Mutating a minibinder against YybR

The target is YybR, a putative helix-turn-helix transcriptional regulator from Rhodobacterales.

Target sequence: MVKDTNLEGELKEDKDNPCPVRQVLSRATGKWHILIMLVLMDGPQRFNALRRSIGDVTQRVLTENLRSLERDGYLTRDVNPGPPVAVSYALTPLGEELARELRSLAGWAKRNLPSVEAAREAFDGRG

Its site spans helices bearing Phe47, Asn48, Gln59, Arg60, Thr63, Glu64, Leu66 and Arg67, strands bearing Arg77, Val79, Asn80, Val87 and Tyr89, and the loop residues Arg46, Pro81, Pro83, Pro84 and Val85. The binder is an 88-residue helical protein.

Starting binder: HLREEMMRQQEQEERNFLEFLDEFYAGPAYEYMSDADKEKLDALAEEIESLLAEMKAAAEAGDAKAFEELTARYKEAWQQVYEIIKAQ

Structure prediction before any mutation:
């Protein structure tokens, strides 16, 4: 549990006082960002290996999310000269730190999915 | 022997080229390239394919000098591919 009362003040944003929660978490908690970072916790991956691990992501969407993660400093794009030339993606130290936090959150989701589903069924059955 | 070794090397390089095509042209780097960079890369891929065919012919003929010269040009072409992809 977080005890930092400044977190409440940091939820508000103006041009001189950017909100870390908005600036970092709203980007990092996108579906594809989370999945990519969790897969990369197992080590560097080639594009097609990432695509296969996630399964339901399109090439374009995966491409866009990889560029966004690189822009934010969470992964590197490593190019090997080969032959053949090959591209792989790996978490940075900053990305590994964030991925560990996301894995903890993913664990919570796994444990609590049945409760969420039960609540949904109860809600949807009203009427 | 030397001819067999050249043939094995050339066959491995063909597999390497096919792996590159499968991973790279379907992947993110190509999608985001400028039209100019795509044109350069496409030309280099055609050059690599042509060089692989020439290397095969040289290996089959047992022409080690030609094979070595073609291999040098093949590596140079891959270096140019690398520079384009790295710059993305």
């Amino acid at each position: 549990m977080v005890k930092d009362t400044n977190l409440e003040g940091e939820l508000k944003e103006d041009k001189d006082n950017p909100c870390p929660v908005r600036q970092v978490l709203s980007r990092a908690t996108g579906k594809w960002h989370i999945l990519i970072m969790l897969v990369l916790m197992d080590g560097p991956q080639r594009f097609n290996a990432l695509r296969r691990s996630i399964g339901d992501v399109t090439q374009r969407v995966l491409t866009e999310n990889l560029r966004s993660l690189e822009r934010d400093g969470y992964l590197t794009r490593d190019v090997n000269p080969g032959p053949p030339v090959a591209v792989s993606y790996a978490l940075t130290p900053l990305g590994e730190e964030l991925a560990r936090e996301l894995r903890s959150l993913a664990g919570w989701a796994k444990r609590n999915l049945p409760s969420v589903e039960a609540a949904r069924e109860a809600f949807d059955g009203r009427g | 022997h030397l001819r067999e070794e050249m043939m094995r090397q050339q066959e491995q390089e063909e597999r390497n080229f096919l792996e590159f095509l499968d991973e790279f042209y379907a992947g993110p780097a190509y999608e985001y390239m400028s039209d100019a960079d795509k044109e350069k890369l496409d030309a280099l891929a055609e050059e690599i394919e042509s060089l692989l065919a020439e290397m095969k012919a040289a290996a089959e003929a047992g022409d080690a000098k030609a094979f070595e010269e073609l291999t040098a040009r093949y590596k140079e072409a891959w270096q140019q591919v690398y520079e384009i992809i790295k710059a993305q």

Nothing here is measured in a lab: structures and outcomes alike come from a computer model. Each design mutates the incumbent, the best binder so far, and is compared with it.

Per the model, Tyr30 to Phe probably leaves recognition of the target intact. Neither ring at this helix 2 position makes lasting contact with the target, so the hydroxyl seems dispensable. The starting binder remains the incumbent.

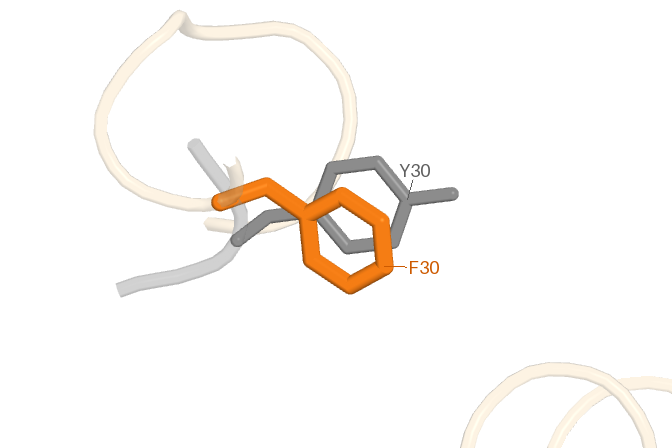
Tyr30 to Phe, with no target residue near enough to draw; close-ups show old side chains in gray, new ones in orange and target residues in blue. Throughout, dashed lines are the polar contacts of just the one model drawn; the text goes by what most predictions agree on, which may be fewer bonds.

For Glu19 to Lys, Ala26 to Ile and Trp78 to Tyr together, the predicted binding verdict is much worse. The model cannot place this binder reliably. In the incumbent, Glu19 forms a salt bridge with the target's Arg46, Ala26 grazes its Phe47 and Gln59, and Trp78 in helix 4 lies against its Pro83, Pro84 and Val85. Charge reversal, crowding or a smaller ring could each contribute.

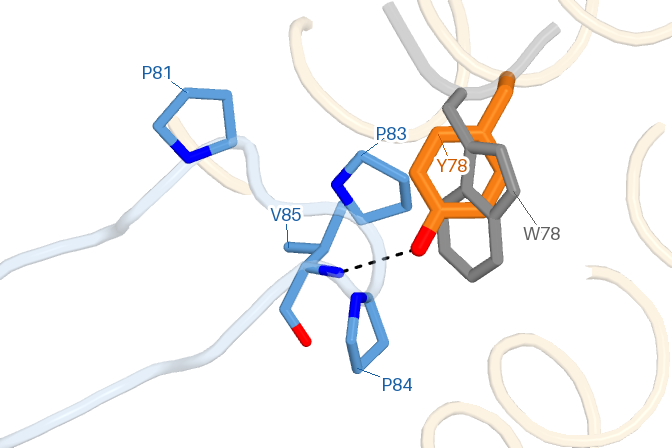
Trp78 to Tyr beside the target's Pro81, Pro83, Pro84 and Val85.

Introduced into this binder, Glu23 to Gly is a large predicted setback for binding. From helix 1, Glu23 forms a salt bridge with the target's Arg46 and a hydrogen bond with its Asn48. Glycine can supply neither side-chain interaction and tends to loosen helices, which may be why no dependable complex emerges.

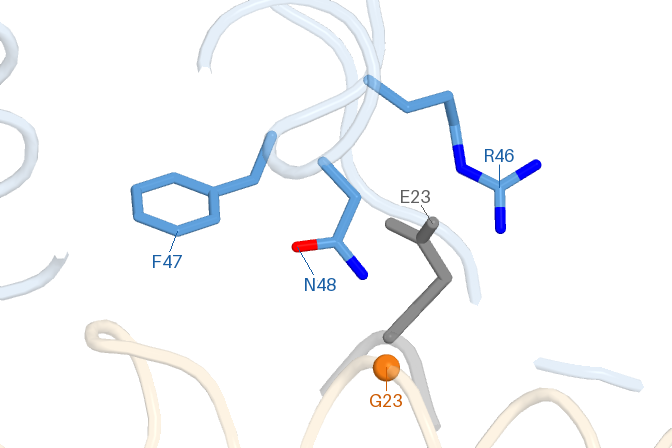
Glu23 to Gly, overlaid on the incumbent's pose, with the target's Arg46, Phe47 and Asn48.

If the binder acquires Asn16 to Glu, the complex is expected to be more stable. Both side chains rest against the target's Pro84, so the local contact does not explain the gain. Further along helix 1, Glu23 and Ala26 settle against the target's Phe47, and Ala26 gains a backbone hydrogen bond with its Thr63, while hydrogen bonds to its Asn48 and Arg77 disappear. This design becomes the incumbent.

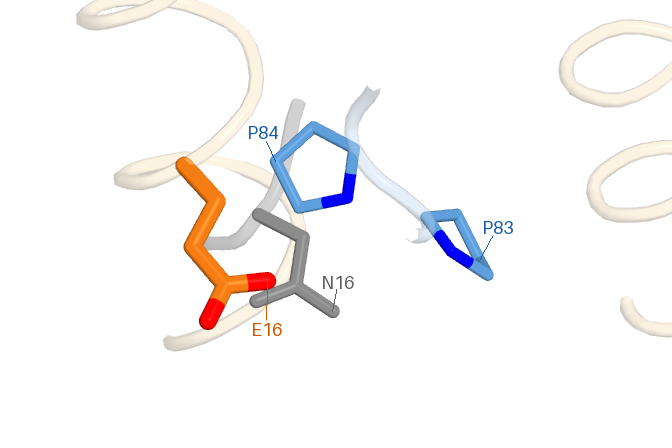
Asn16 to Glu beside the target's Pro83 and Pro84.

Predicted affinity following Ala29 to Tyr, Tyr32 to Gly and Lys86 to Tyr is far lower. No trustworthy arrangement is found. Glycine removes the helix 2 ring that lies along the target's Arg67, while tyrosines add bulk where Ala29 skims its Arg77 and Tyr89 and Lys86 skims its Val79. The blame cannot be divided.

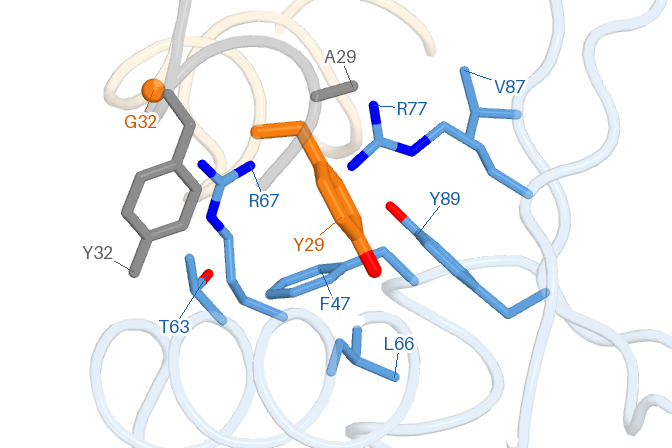
Tyr32 to Gly and Ala29 to Tyr, overlaid on the incumbent's pose, with target residues including Arg67, Arg77 and Tyr89.

Per the model, Glu16 to Leu probably impairs recognition. Leucine still touches the target's Pro84, but the binder's Phe24 loses the target's Val87, while Ile85 regains its backbone hydrogen bond with the target's Arg77. A greasier side chain is no automatic advantage beside this proline, and Glu16 stays.

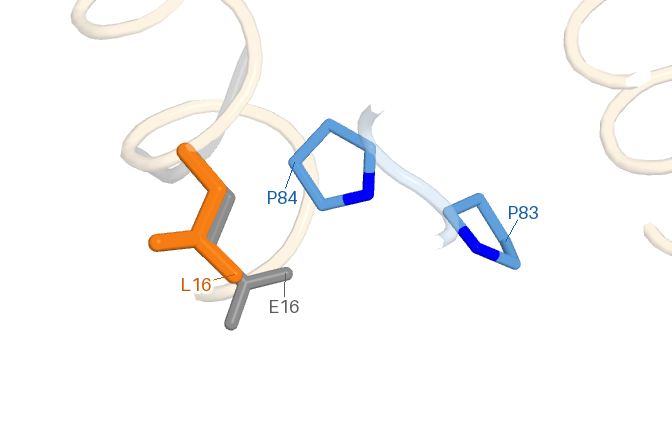
Glu16 to Leu beside the target's Pro83 and Pro84.

For Phe20 to Tyr, Ala29 to Asp and Glu31 to Lys, the predicted binding verdict is an improvement. In helix 2, Asp29 turns a glancing contact with the target's Arg77 into a salt bridge, and Lys31 pairs with its Glu64 while staying against its Thr63. Tyr20 touches the target's Val85 more lightly than phenylalanine does. Complementary charge is a plausible explanation, though no mutation is isolated. All three pass into the new incumbent.

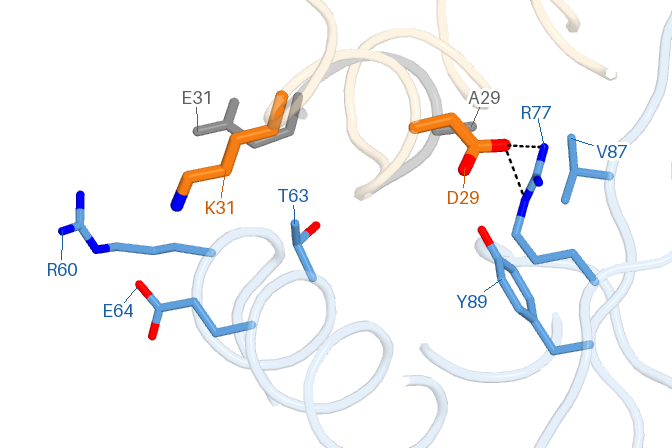
Ala29 to Asp and Glu31 to Lys, with target residues including Thr63, Glu64 and Arg77.

Introduced together, Gly27 to Tyr, Tyr32 to Asp and Trp78 to Val are a major predicted setback. The binder's placement becomes uncertain. Gly27 sits in a loop close to the target's Phe47 and Thr63, perhaps with little room for a ring. The other mutations remove aromatic surfaces from the target's Arg67 and its proline-rich loop.

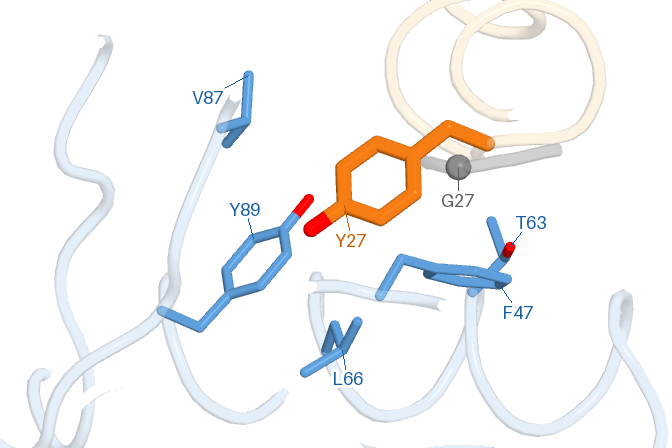
Gly27 to Tyr, overlaid on the incumbent's pose, with target residues including Phe47 and Thr63.

With Pro28 to Leu, the modelled complex is much less stable. Pro28, early in helix 2, nestles among the target's Phe47, Thr63, Leu66 and Tyr89. Leucine leaves this patch and merely brushes the target's Gln59, while the binder's Glu23 and Ala26 slip off Phe47. Both residues are nonpolar, so proline's compact shape or rigid backbone is probably what matters.

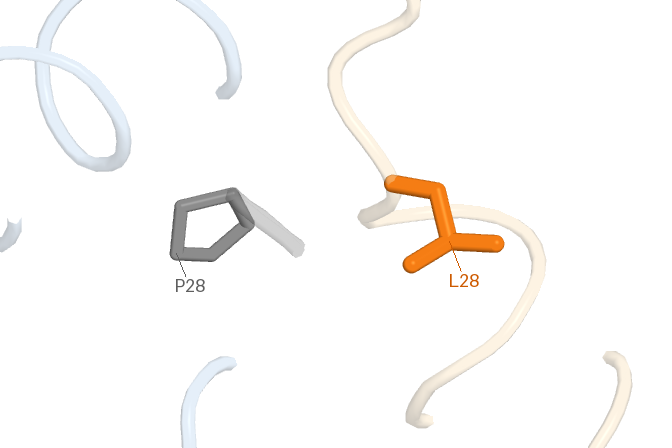
Pro28 to Leu, with the old binder overlaid on the new pose and no target residue near enough to draw.

Predicted affinity after Tyr82 to Asp is lower. The tyrosine, in helix 4, spans the target's Val79, Asn80 and Pro81, whereas aspartate reaches only Pro81. The binder's Lys86 moves against Val79 but apparently cannot replace a broad ring on this largely nonpolar surface.

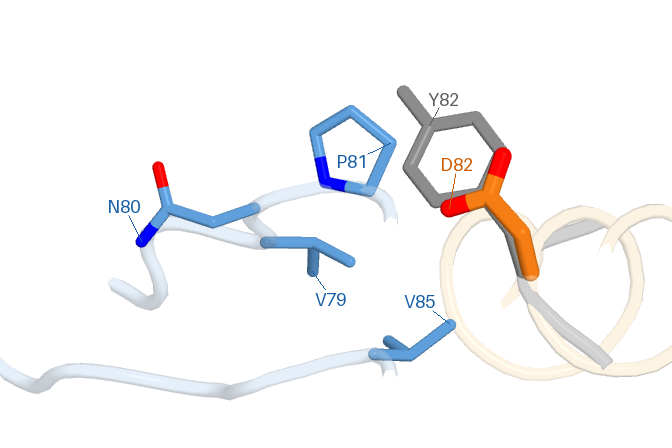
Tyr82 to Asp beside the target's Val79, Asn80, Pro81 and Val85.

Per the model, Val81 to Ile probably preserves recognition. Either side chain reaches from helix 4 to the target's Val85, and the extra carbon finds no new partner. The incumbent stands.

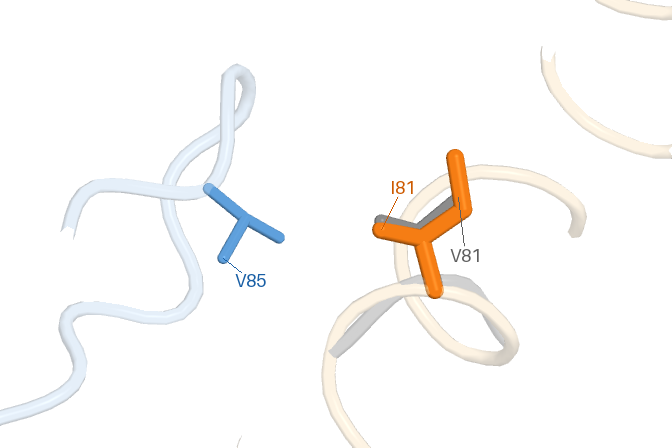
Val81 to Ile beside the target's Val85.

For Val81 to Ala, the predicted binding verdict is steady. Alanine only grazes the target's Val85, but the binder's Tyr20 closes against that residue, possibly compensating. Position 81 appears forgiving about size, and valine stays.

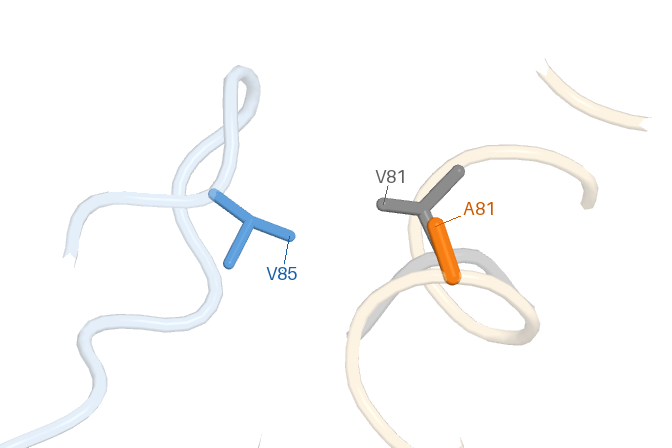
Val81 to Ala beside the target's Val85.

Introduced into this binder, Ala26 to Gly, Ala36 to Glu and Val81 to Leu are a large predicted setback. Leu81 keeps contact with the target's Val85, and position 36 in helix 3 has no lasting partner either way. Gly26 loses alanine's close fit against the target's Phe47 and Gln59 and the hydrogen bond with its Thr63, while Pro28 leaves its Leu66 and Tyr89. Glycine is the natural suspect, though it is not tested alone.

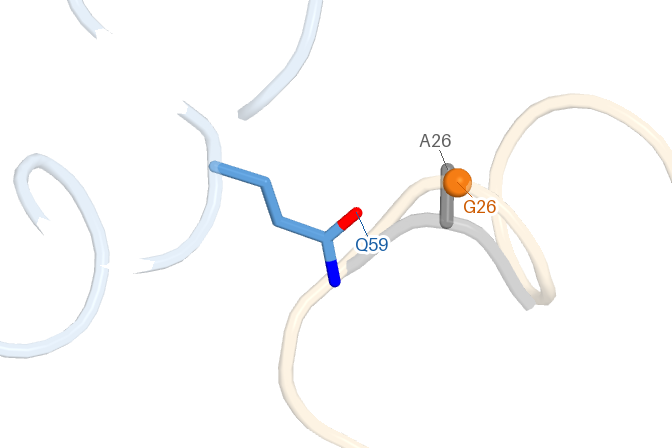
Ala26 to Gly near the target's Gln59, with the old binder overlaid on the new pose.

If the binder acquires Glu16 to Tyr, Tyr20 to Phe and Pro28 to Phe, the complex is expected to be far less stable. Positions 16 and 20 keep their partners. Phe28 covers much of proline's patch but trades the target's Leu66 for its Arg77, and the binder's Ala26, Asp29 and Lys31 each lose a close contact. The larger ring may disturb its neighbors, though the other mutations could contribute.

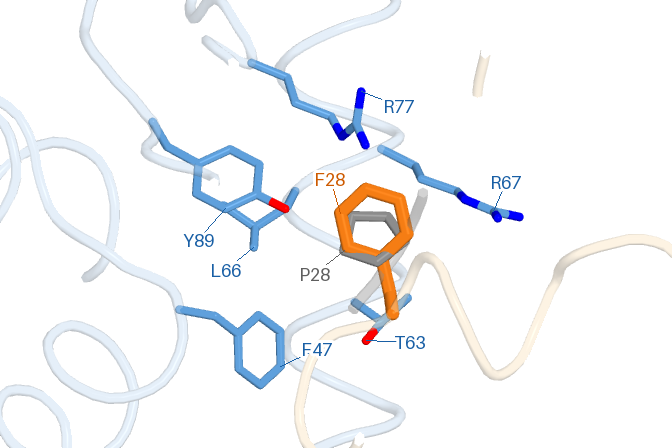
Pro28 to Phe, with target residues including Phe47, Thr63, Leu66, Arg77 and Tyr89.

Predicted affinity following Ala26 to Asn, Tyr32 to Arg and Lys86 to Met is far lower. Asn26 keeps the target's Gln59 but loses its Phe47 and Thr63. Arg32 brings positive charge up to the target's Arg67, and the binder's Lys31 loses its salt bridge. Met86 rests more firmly on the target's Val79, but repulsion and lost fit plausibly outweigh that.

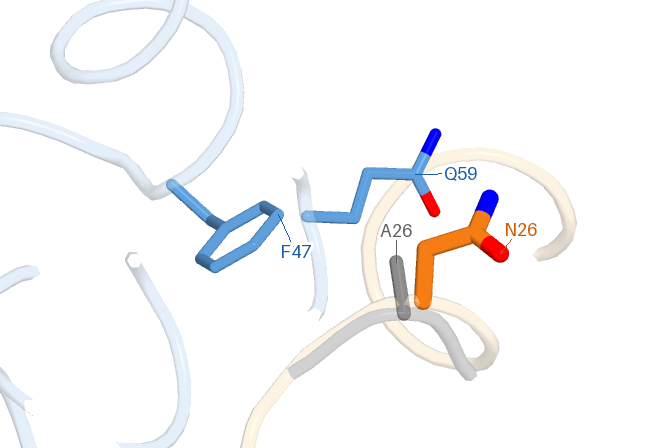
Ala26 to Asn beside the target's Phe47 and Gln59.

Per the model, Phe24 to Leu probably leaves recognition intact. This helix 1 position swaps the target's Val87 for its Val85. The binder's Glu19 and Tyr20 engage the target's Arg46, while Pro28 loses its contacts with Phe47 and Tyr89. These shifts may offset one another, and the incumbent stands.

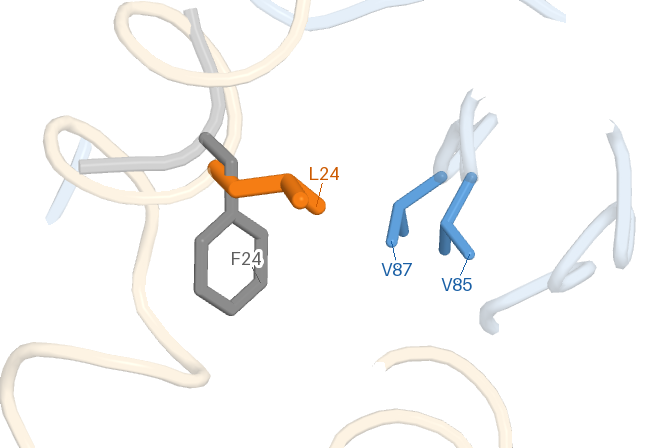
Phe24 to Leu beside the target's Val85 and Val87.

For Asp42 to Glu, the predicted binding verdict is unchanged. Neither acid in helix 3 holds a contact with the target. The binder's Asp29 comes near the target's like-charged Glu70, without evident cost, and the mutation is not kept.

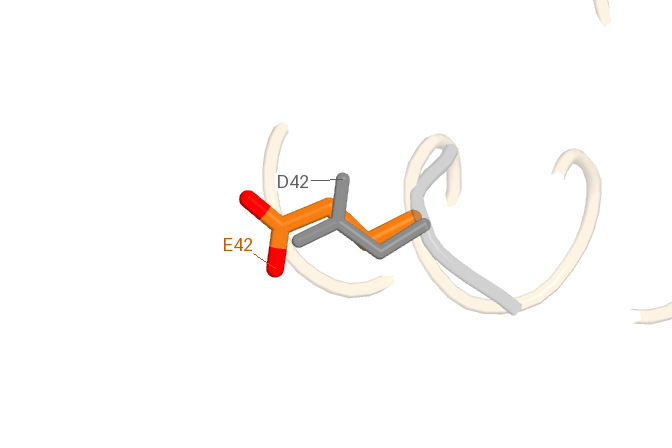
Asp42 to Glu, with no target residue near enough to draw.

The best design overall carries Asn16 to Glu, Phe20 to Tyr, Ala29 to Asp and Glu31 to Lys. Its predicted binding is far better than the starting binder's, and the model is confident of its interface.

Final binder: HLREEMMRQQEQEEREFLEYLDEFYAGPDYKYMSDADKEKLDALAEEIESLLAEMKAAAEAGDAKAFEELTARYKEAWQQVYEIIKAQ

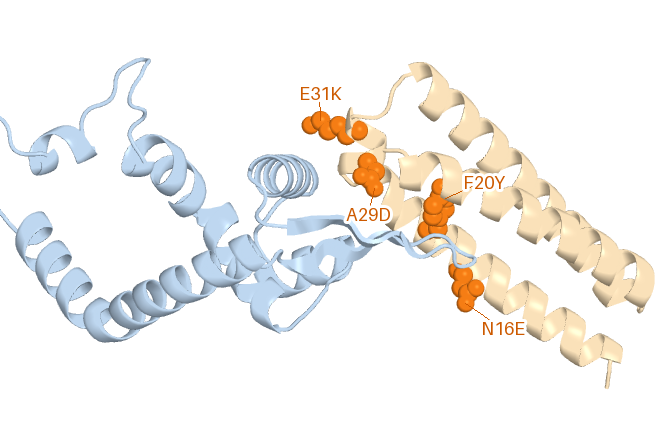
The final complex, with the target pale blue, the binder pale orange and side chains that differ from the start as orange spheres.

The predictions favor a binder with Glu23 against the target's Arg46 and Asn48, and compact Pro28 among its Phe47, Thr63, Leu66 and Tyr89. They also favor Tyr82 across the target's Val79 to Pro81, and glutamate over asparagine or leucine at binder position 16. Evidence from combined mutations is less direct. It supports Asp29 opposite the target's Arg77, Lys31 opposite its Glu64, small residues such as Ala26 and Gly27 near its Phe47, Tyr32 along its Arg67, and Trp78 on its proline-rich loop.

Binder positions 24 and 81 tolerate some nonpolar alternatives, and positions 30 and 42 accept conservative swaps. The predictions disfavor glycine at 23, leucine at 28 and aspartate at 82 and, more tentatively, added bulk at 26 to 28 or positive charge facing the target's arginines.